User: The target is glucosamine-6-phosphate isomerase/6-phosphogluconolactonase from Slackia: MQIMVAKDSEELAAYAADCVAEVVCEKPGCTLGFDVFPDGVDVYGQLSARYVEEALDFSRVAAFGVTESRVGRNDGGDDEAYPVRARLDAELFGATNIHSENVCTPGGAAADPHAVCAAFEAQIRLQGGIDTLILSLGPNGELGANVPGDFFSNETCYNEERGEFTMGIGTVMEARRIVVVASGAAYADIVNQAFYGPITPKVPASILQFHPNAIAVLDDAAFSACDAAQKLEEQEHHHHHHGEN

The starting nanobody is: QVQLVESGGGSVQAGGSLRLSCAASGYTSSLYWLGWFRQAPGKEREGVAALNNGDGRTYYADSVKGRFTVSLDNAKNTVYLQMNSLKPEDTALYYCAADSRKSTSITTFFNAEYWGQGTQVTVSA

In silico complex, binder last:
Amino acid sequence: MQIMVAKDSEELAAYAADCVAEVVCEKPGCTLGFDVFPDGVDVYGQLSARYVEEALDFSRVAAFGVTESRVGRNDGGDDEAYPVRARLDAELFGATNIHSENVCTPGGAAADPHAVCAAFEAQIRLQGGIDTLILSLGPNGELGANVPGDFFSNETCYNEERGEFTMGIGTVMEARRIVVVASGAAYADIVNQAFYGPITPKVPASILQFHPNAIAVLDDAAFSACDAAQKLEEQEHHHHHHGEN
Amino acid sequence: QVQLVESGGGSVQAGGSLRLSCAASGYTSSLYWLGWFRQAPGKEREGVAALNNGDGRTYYADSVKGRFTVSLDNAKNTVYLQMNSLKPEDTALYYCAADSRKSTSITTFFNAEYWGQGTQVTVSA
Repeated sequence: MQIMVAKDSEELAAYAADCVAEVVCEKPGCTLGFDVFPDGVDVYGQLSARYVEEALDFSRVAAFGVTESRVGRNDGGDDEAYPVRARLDAELFGATNIHSENVCTPGGAAADPHAVCAAFEAQIRLQGGIDTLILSLGPNGELGANVPGDFFSNETCYNEERGEFTMGIGTVMEARRIVVVASGAAYADIVNQAFYGPITPKVPASILQFHPNAIAVLDDAAFSACDAAQKLEEQEHHHHHHGEN
Repeated sequence: QVQLVESGGGSVQAGGSLRLSCAASGYTSSLYWLGWFRQAPGKEREGVAALNNGDGRTYYADSVKGRFTVSLDNAKNTVYLQMNSLKPEDTALYYCAADSRKSTSITTFFNAEYWGQGTQVTVSA
């Protein structure tokens, strides 16, 4: 797994945007997956700037959201029925030339959540799979709404506790490239566990170590526990090496 | 019944090498996922290396990339783990795992149907 460490969240966002822009340039009709990011991580502002300033062309791009809220029992109007789609439209798609009919999130009004998940998976297969999937690392190592547990999920599923549909871990791992993003010191310990610790469903993002084409894009603050662990290993190796000689 | 029997464990000094073997028997269809997990005392079991027999792709935990190699000998129905440049942190009970379901999803390996008893690897400083 490749690790890129930026100095701050602005440089991190630029690196992550470059990863997406590269695949759009190489394959104009590519299929992309998009997560949502916490405030202060402006990947989509950086990416839309490449549309405006560098003529990055999204007109042939197919896009899939990583999560979506279940429609029905929410306190909101029709515009709030798909809050993740609405957020992605506001943060990215509305600022580019992507066709709205080429965007799909894992949601719907269907009474059976399994039918919603199956339809979403079928749309991904119709596109020939996902070329690049961009993810925000959750505070407990979540990918989308895949929380710590005893098993890795397979295909798109419904997390009842969170009220969210999510790409399953199996769906995530079938993407041809994965870009996972974490910013800030609050993520330092989970970044170390996910990318340098054991591969276990107790830390869902740890599966990304098995992906042949995954990159983590971090800032210094998010890498700080990994940096400290590397310095400690160097001290132990140096001391051990001296003691043995 | 499908049986997985590991061998080749033992003790070695840091920097040394070991080759683990897992002989598979009692299956009526090809094993589609094969590979290795490990568990150190007091720790969670973790994935180490996997092989998809359908497309020949191999998968490695970052902690073992470049040092460990998973391979399959179909004629002997045996999966191997070649472990080079061993470190004390590699000390664990190593389990063979396999699954017969035709799937490209790595999660099929992590939810494997068949498991071995494990073979101990101990790496001294």

Where do they meet?

Expert: Nothing here is measured in a lab: structures and outcomes alike are computer predictions. Numbering runs sequentially along each chain, with no antibody scheme.

The target site includes helix residues I169, M173, E174, I207, Q209 and F210, and loop residues F152, N154 and I199. The nanobody meets it with CDR3, Y59 of CDR2 and part of its framework.

User: What happens with Y59->W and T104->Q in the nanobody?

Expert: Predicted binding is about the same, so the starting sequence remains the working design. W59 rests on target F210, as the tyrosine does. In CDR3, Q104 loses the threonine's hydrogen bond to target E174, while binder R57 gains a salt bridge there, which may compensate.

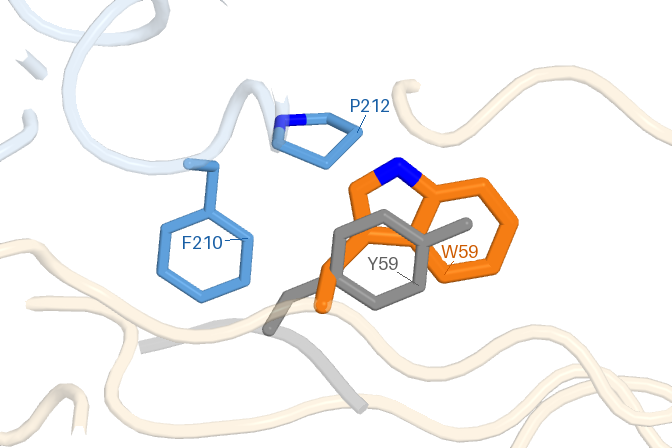
Y59->W beside target F210 and P212, with the old side chain gray, the new one orange and target residues blue. Each close-up shows one of several predicted models, with close polar atoms joined by dashes; the discussion ignores those that don't recur across predictions.

User: What about S105->R and F110->S, both in CDR3?

Expert: The pair is predicted to diminish binding sharply and is dropped. S105 only grazes the target, but F110 nestles among target F152, I199, I207 and F210. Serine is too small and polar to fill that hydrophobic space, a plausible cause, though the variant has no reliable pose to inspect.

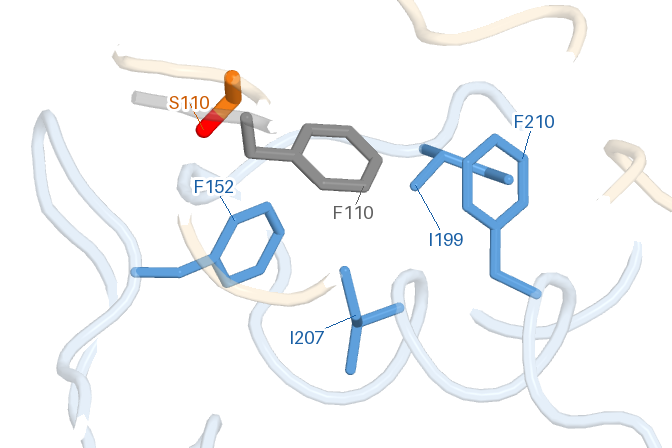
F110->S, overlaid on the earlier pose, with target F152, I199, I207 and F210.

User: And L34->M with T107->V?

Expert: This is a predicted gain, and both mutations enter the working design. Position 34, in CDR1, has no steady target contact either way. In CDR3, T107 lies against target F152 and I169 and hydrogen-bonds to N154. Valine trades the hydroxyl for a methyl, giving up that bond but packing against all three, plus S153 and G170. A nonpolar group may suit this spot better, although M34 could also contribute.

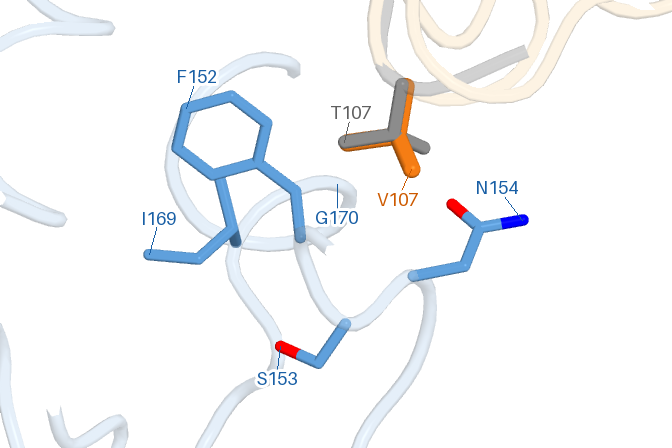
T107->V with target F152, S153, N154, I169 and G170.

User: How do S100->P and V107->Y fare?

Expert: They rank far lower, and neither is kept. Y107 still touches target F152, S153 and N154 but loses I169 and G170, suggesting the ring cannot settle where valine does. Position 100 makes no steady contact, though proline could distort CDR3.

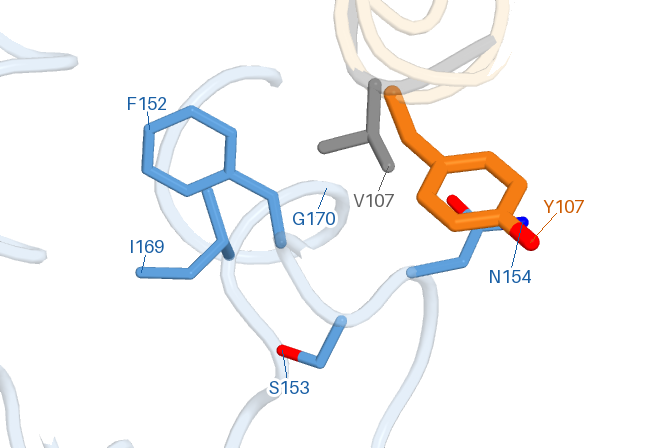
V107->Y with target F152, S153, N154, I169 and G170.

User: What does a round with A50->R and I106->L give?

Expert: A large predicted loss, so the working design stands. A50, in CDR2, just brushes target F210, and I106, in CDR3, sits against target M173 and F210. Arginine might crowd a charge into this hydrophobic area, or leucine's different branching might fit poorly. With no dependable pose, the cause stays open.

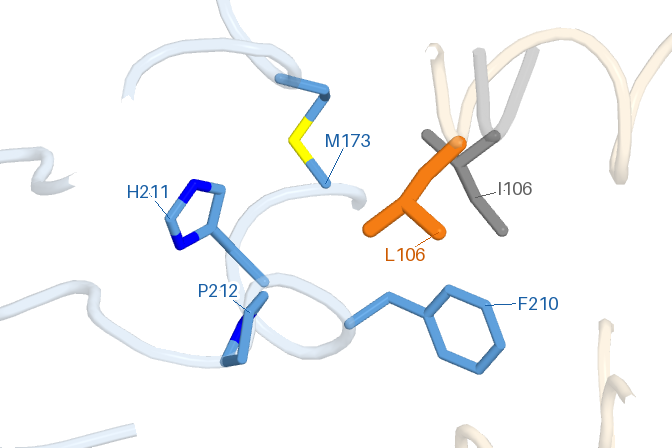
I106->L with target M173, F210, H211 and P212.

User: How about S105->T and I106->V?

Expert: The ranking hardly moves, and the working design stays as it is. T105 keeps the serine's backbone hydrogen bond to target E174 and packs against that residue, but loses the bond to N154. The shorter V106 retains target F210 and lets go of M173. Together, these similar side chains appear tolerated.

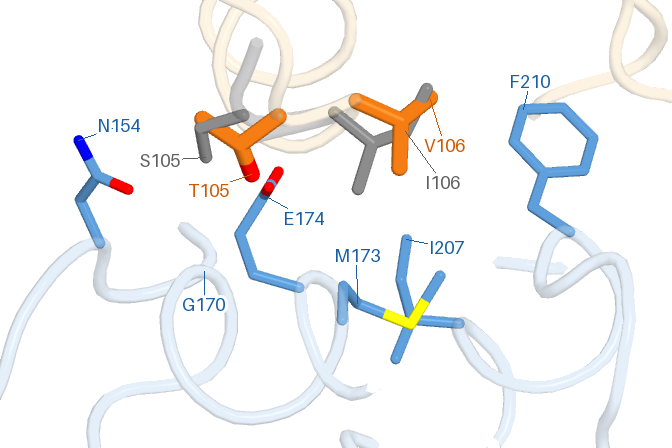
S105->T and I106->V with target N154, G170, M173, E174, I207 and F210.

User: And I106->K with F110->S?

Expert: These are predicted to destabilize the complex severely and are discarded. No credible pose emerges. Both original side chains pack against target F210 and its hydrophobic neighbors, so a charge at one position and a small polar group at the other probably undermine the same patch.

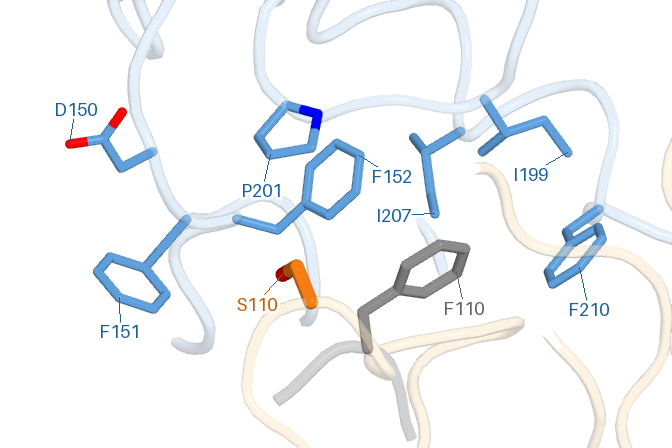
F110->S, overlaid on the earlier pose, with target D150, F151, F152, I199, P201, I207 and F210.

User: What comes of D55->N and N111->F?

Expert: They are expected to help, and both join the working design. Position 55, in CDR2, loses a charge but has no steady target contact before or after. In CDR3, F111 replaces a hydrogen bond to the backbone of target F152 with packing on F151 and F152, which could suit an aromatic ring. Binder Y59 also reaches target P212, A61 shifts from target I199 to F210, and E46 leaves target P198. Neither mutation can be credited alone.

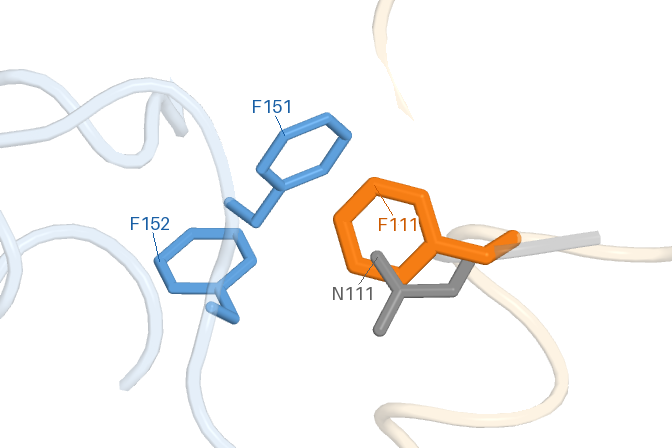
N111->F with target F151 and F152.

User: What about V107->T and F111->N?

Expert: This round ranks lower, so V107 and F111 stay. The reversions restore hydrogen bonds to target N154 and the F152 backbone, but position 107 loses target S153, and position 111 no longer packs on F152. Because M34 and N55 are still present, the result suggests that at least one of the two hydrophobic side chains is useful in itself.

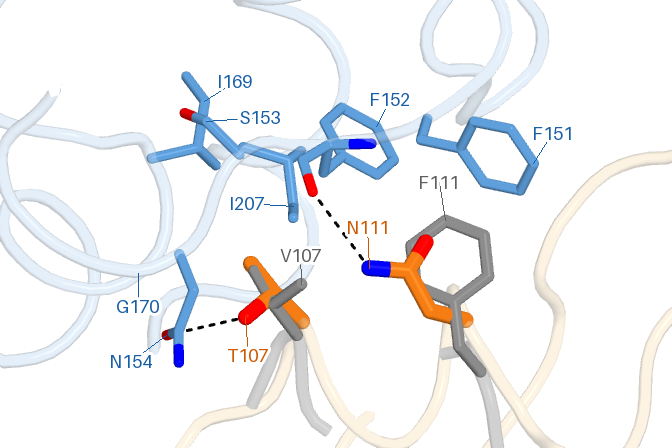
V107->T and F111->N with target F151, F152, S153, N154, I169, G170 and I207.

User: How do T108->I and F109->I do in CDR3?

Expert: They are predicted to boost binding and are carried into the working design. Their own contacts don't explain why: position 108 only skims target N154, and 109 has no steady contact, before or after. Elsewhere, binder E46 regains target P198, G47 forms a backbone hydrogen bond with target I199, and A61 returns to I199 from F210. Binder Y59 loses target P212, and V107 loses target S153. A subtle change in loop shape may reseat the nanobody.

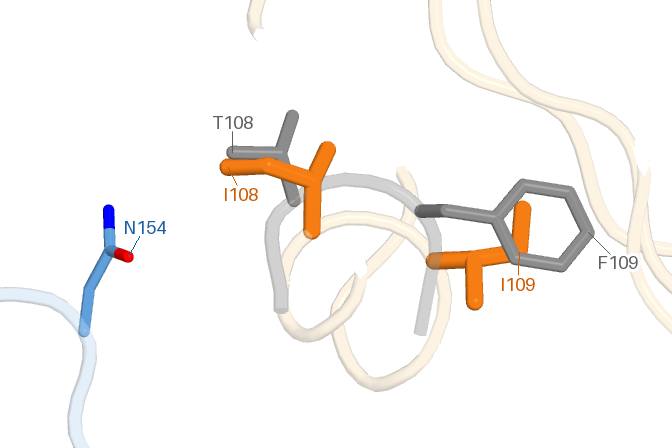
T108->I and F109->I with target N154.

User: And Y59->V with S105->R?

Expert: The pair is expected to hurt and is set aside. R105 forms salt bridges with target E121 and E155 and keeps the hydrogen bond to N154, but loses the backbone bond to E174. V59 still touches target F210, with a smaller side chain. Exposed salt bridges often add little, and these may not offset the lost ring or backbone bond.

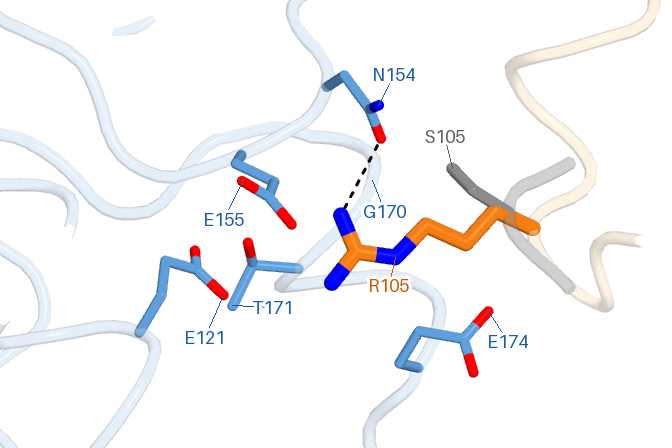
S105->R with target E121, N154, E155, G170, T171 and E174.

User: What is the outcome of S105->K and F110->H?

Expert: Predicted binding is greatly diminished, so neither is adopted. The variant has no trustworthy pose. Lysine may disturb the serine's bonds to target N154 and E174, while histidine puts a polar ring into the hydrophobic pocket. Since arginine at 105 can keep a pose, H110 is the likelier cause.

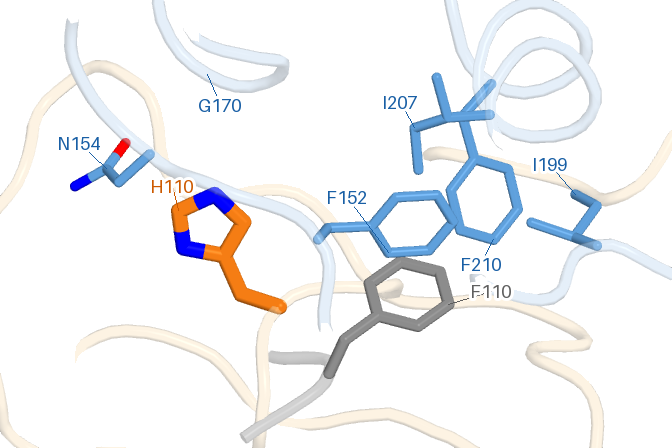
F110->H, overlaid on the earlier pose, with target F152, N154, G170, I199, I207 and F210.

User: What about S105->A and F110->Y?

Expert: They rank much lower, leaving the working design unchanged. Alanine lacks the hydroxyl that bonds to target N154, and tyrosine adds one that may not fit among target F152, I199, I207 and F210. The pose is too uncertain to tell which matters.

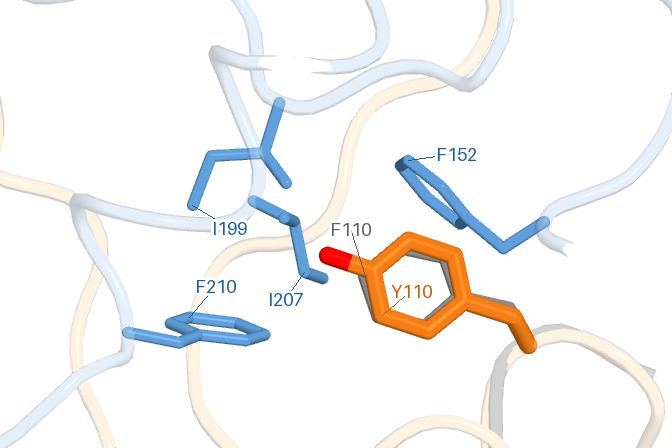
F110->Y, overlaid on the earlier pose, with target F152, I199, I207 and F210.

User: And Y59->R with S105->A?

Expert: The predicted loss is steep, and both are left out. No pose is convincing here either. Arginine replaces a ring on target F210 with a charged group, and alanine removes the side-chain bond to target N154. S105->A appears in the previous round too, so it could contribute to both losses.

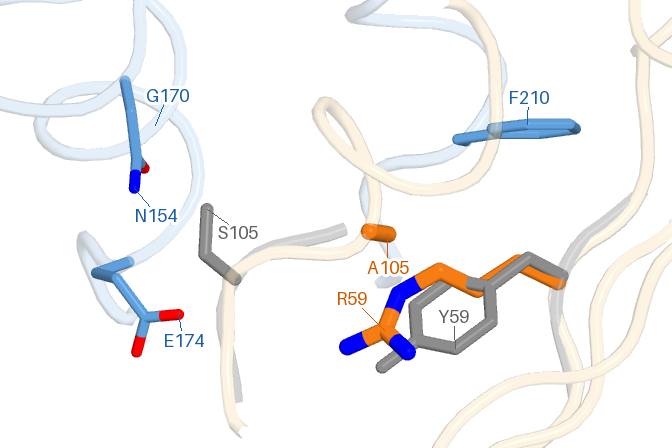
S105->A and Y59->R, overlaid on the earlier pose, with target N154, G170, E174 and F210.

User: How about T104->G and I106->Y?

Expert: These are expected to hurt badly and are not retained. Glycine removes the side chain that bonds to target E174 and may loosen CDR3, while tyrosine may be too bulky beside target M173 and F210. Without a reliable pose, both remain possibilities.

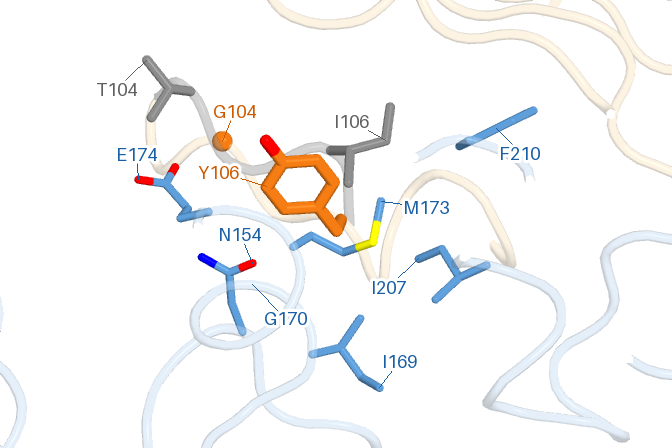
I106->Y and T104->G with target N154, I169, G170, M173, E174, I207 and F210.

User: Which design is best overall?

Expert: The one carrying L34->M, D55->N, T107->V, T108->I, F109->I and N111->F. It ranks far higher than the start, with a confidently predicted interface.

Its sequence is: QVQLVESGGGSVQAGGSLRLSCAASGYTSSLYWMGWFRQAPGKEREGVAALNNGNGRTYYADSVKGRFTVSLDNAKNTVYLQMNSLKPEDTALYYCAADSRKSTSIVIIFFAEYWGQGTQVTVSA

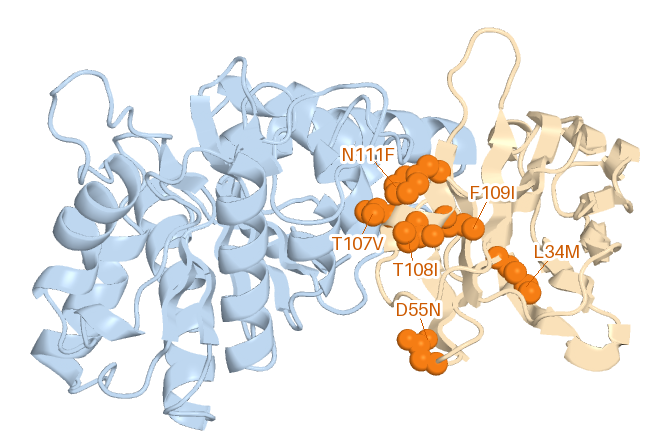
The whole final complex, with the target pale blue, the binder pale orange and side chains that differ from the start as orange spheres.

User: So what does this target want from a binder?

Expert: The predictions favor a closely fitted hydrophobic center, though paired mutations make individual roles tentative. Binder F110 fills the space among target F152, I199, I207 and F210. Compact, branched side chains suit 106, against target M173 and F210, and 107, against target F152 and I169. An aromatic at 59 covers target F210. The favored design also has I108, I109 and F111, although none is a steady contact in its final model.

Around that center, small polar T104 and S105 hydrogen-bond to target E174, with S105 also reaching N154. In the framework, G47 and A61 meet target I199, while D62 and K65 bond to target Q209.

The predictions disfavor variants with serine, histidine or tyrosine at 110, tyrosine at 106 or 107, alanine at 105, or positive charges next to target F210. Extra salt bridges and hydrogen bonds are no guarantee of a predicted gain.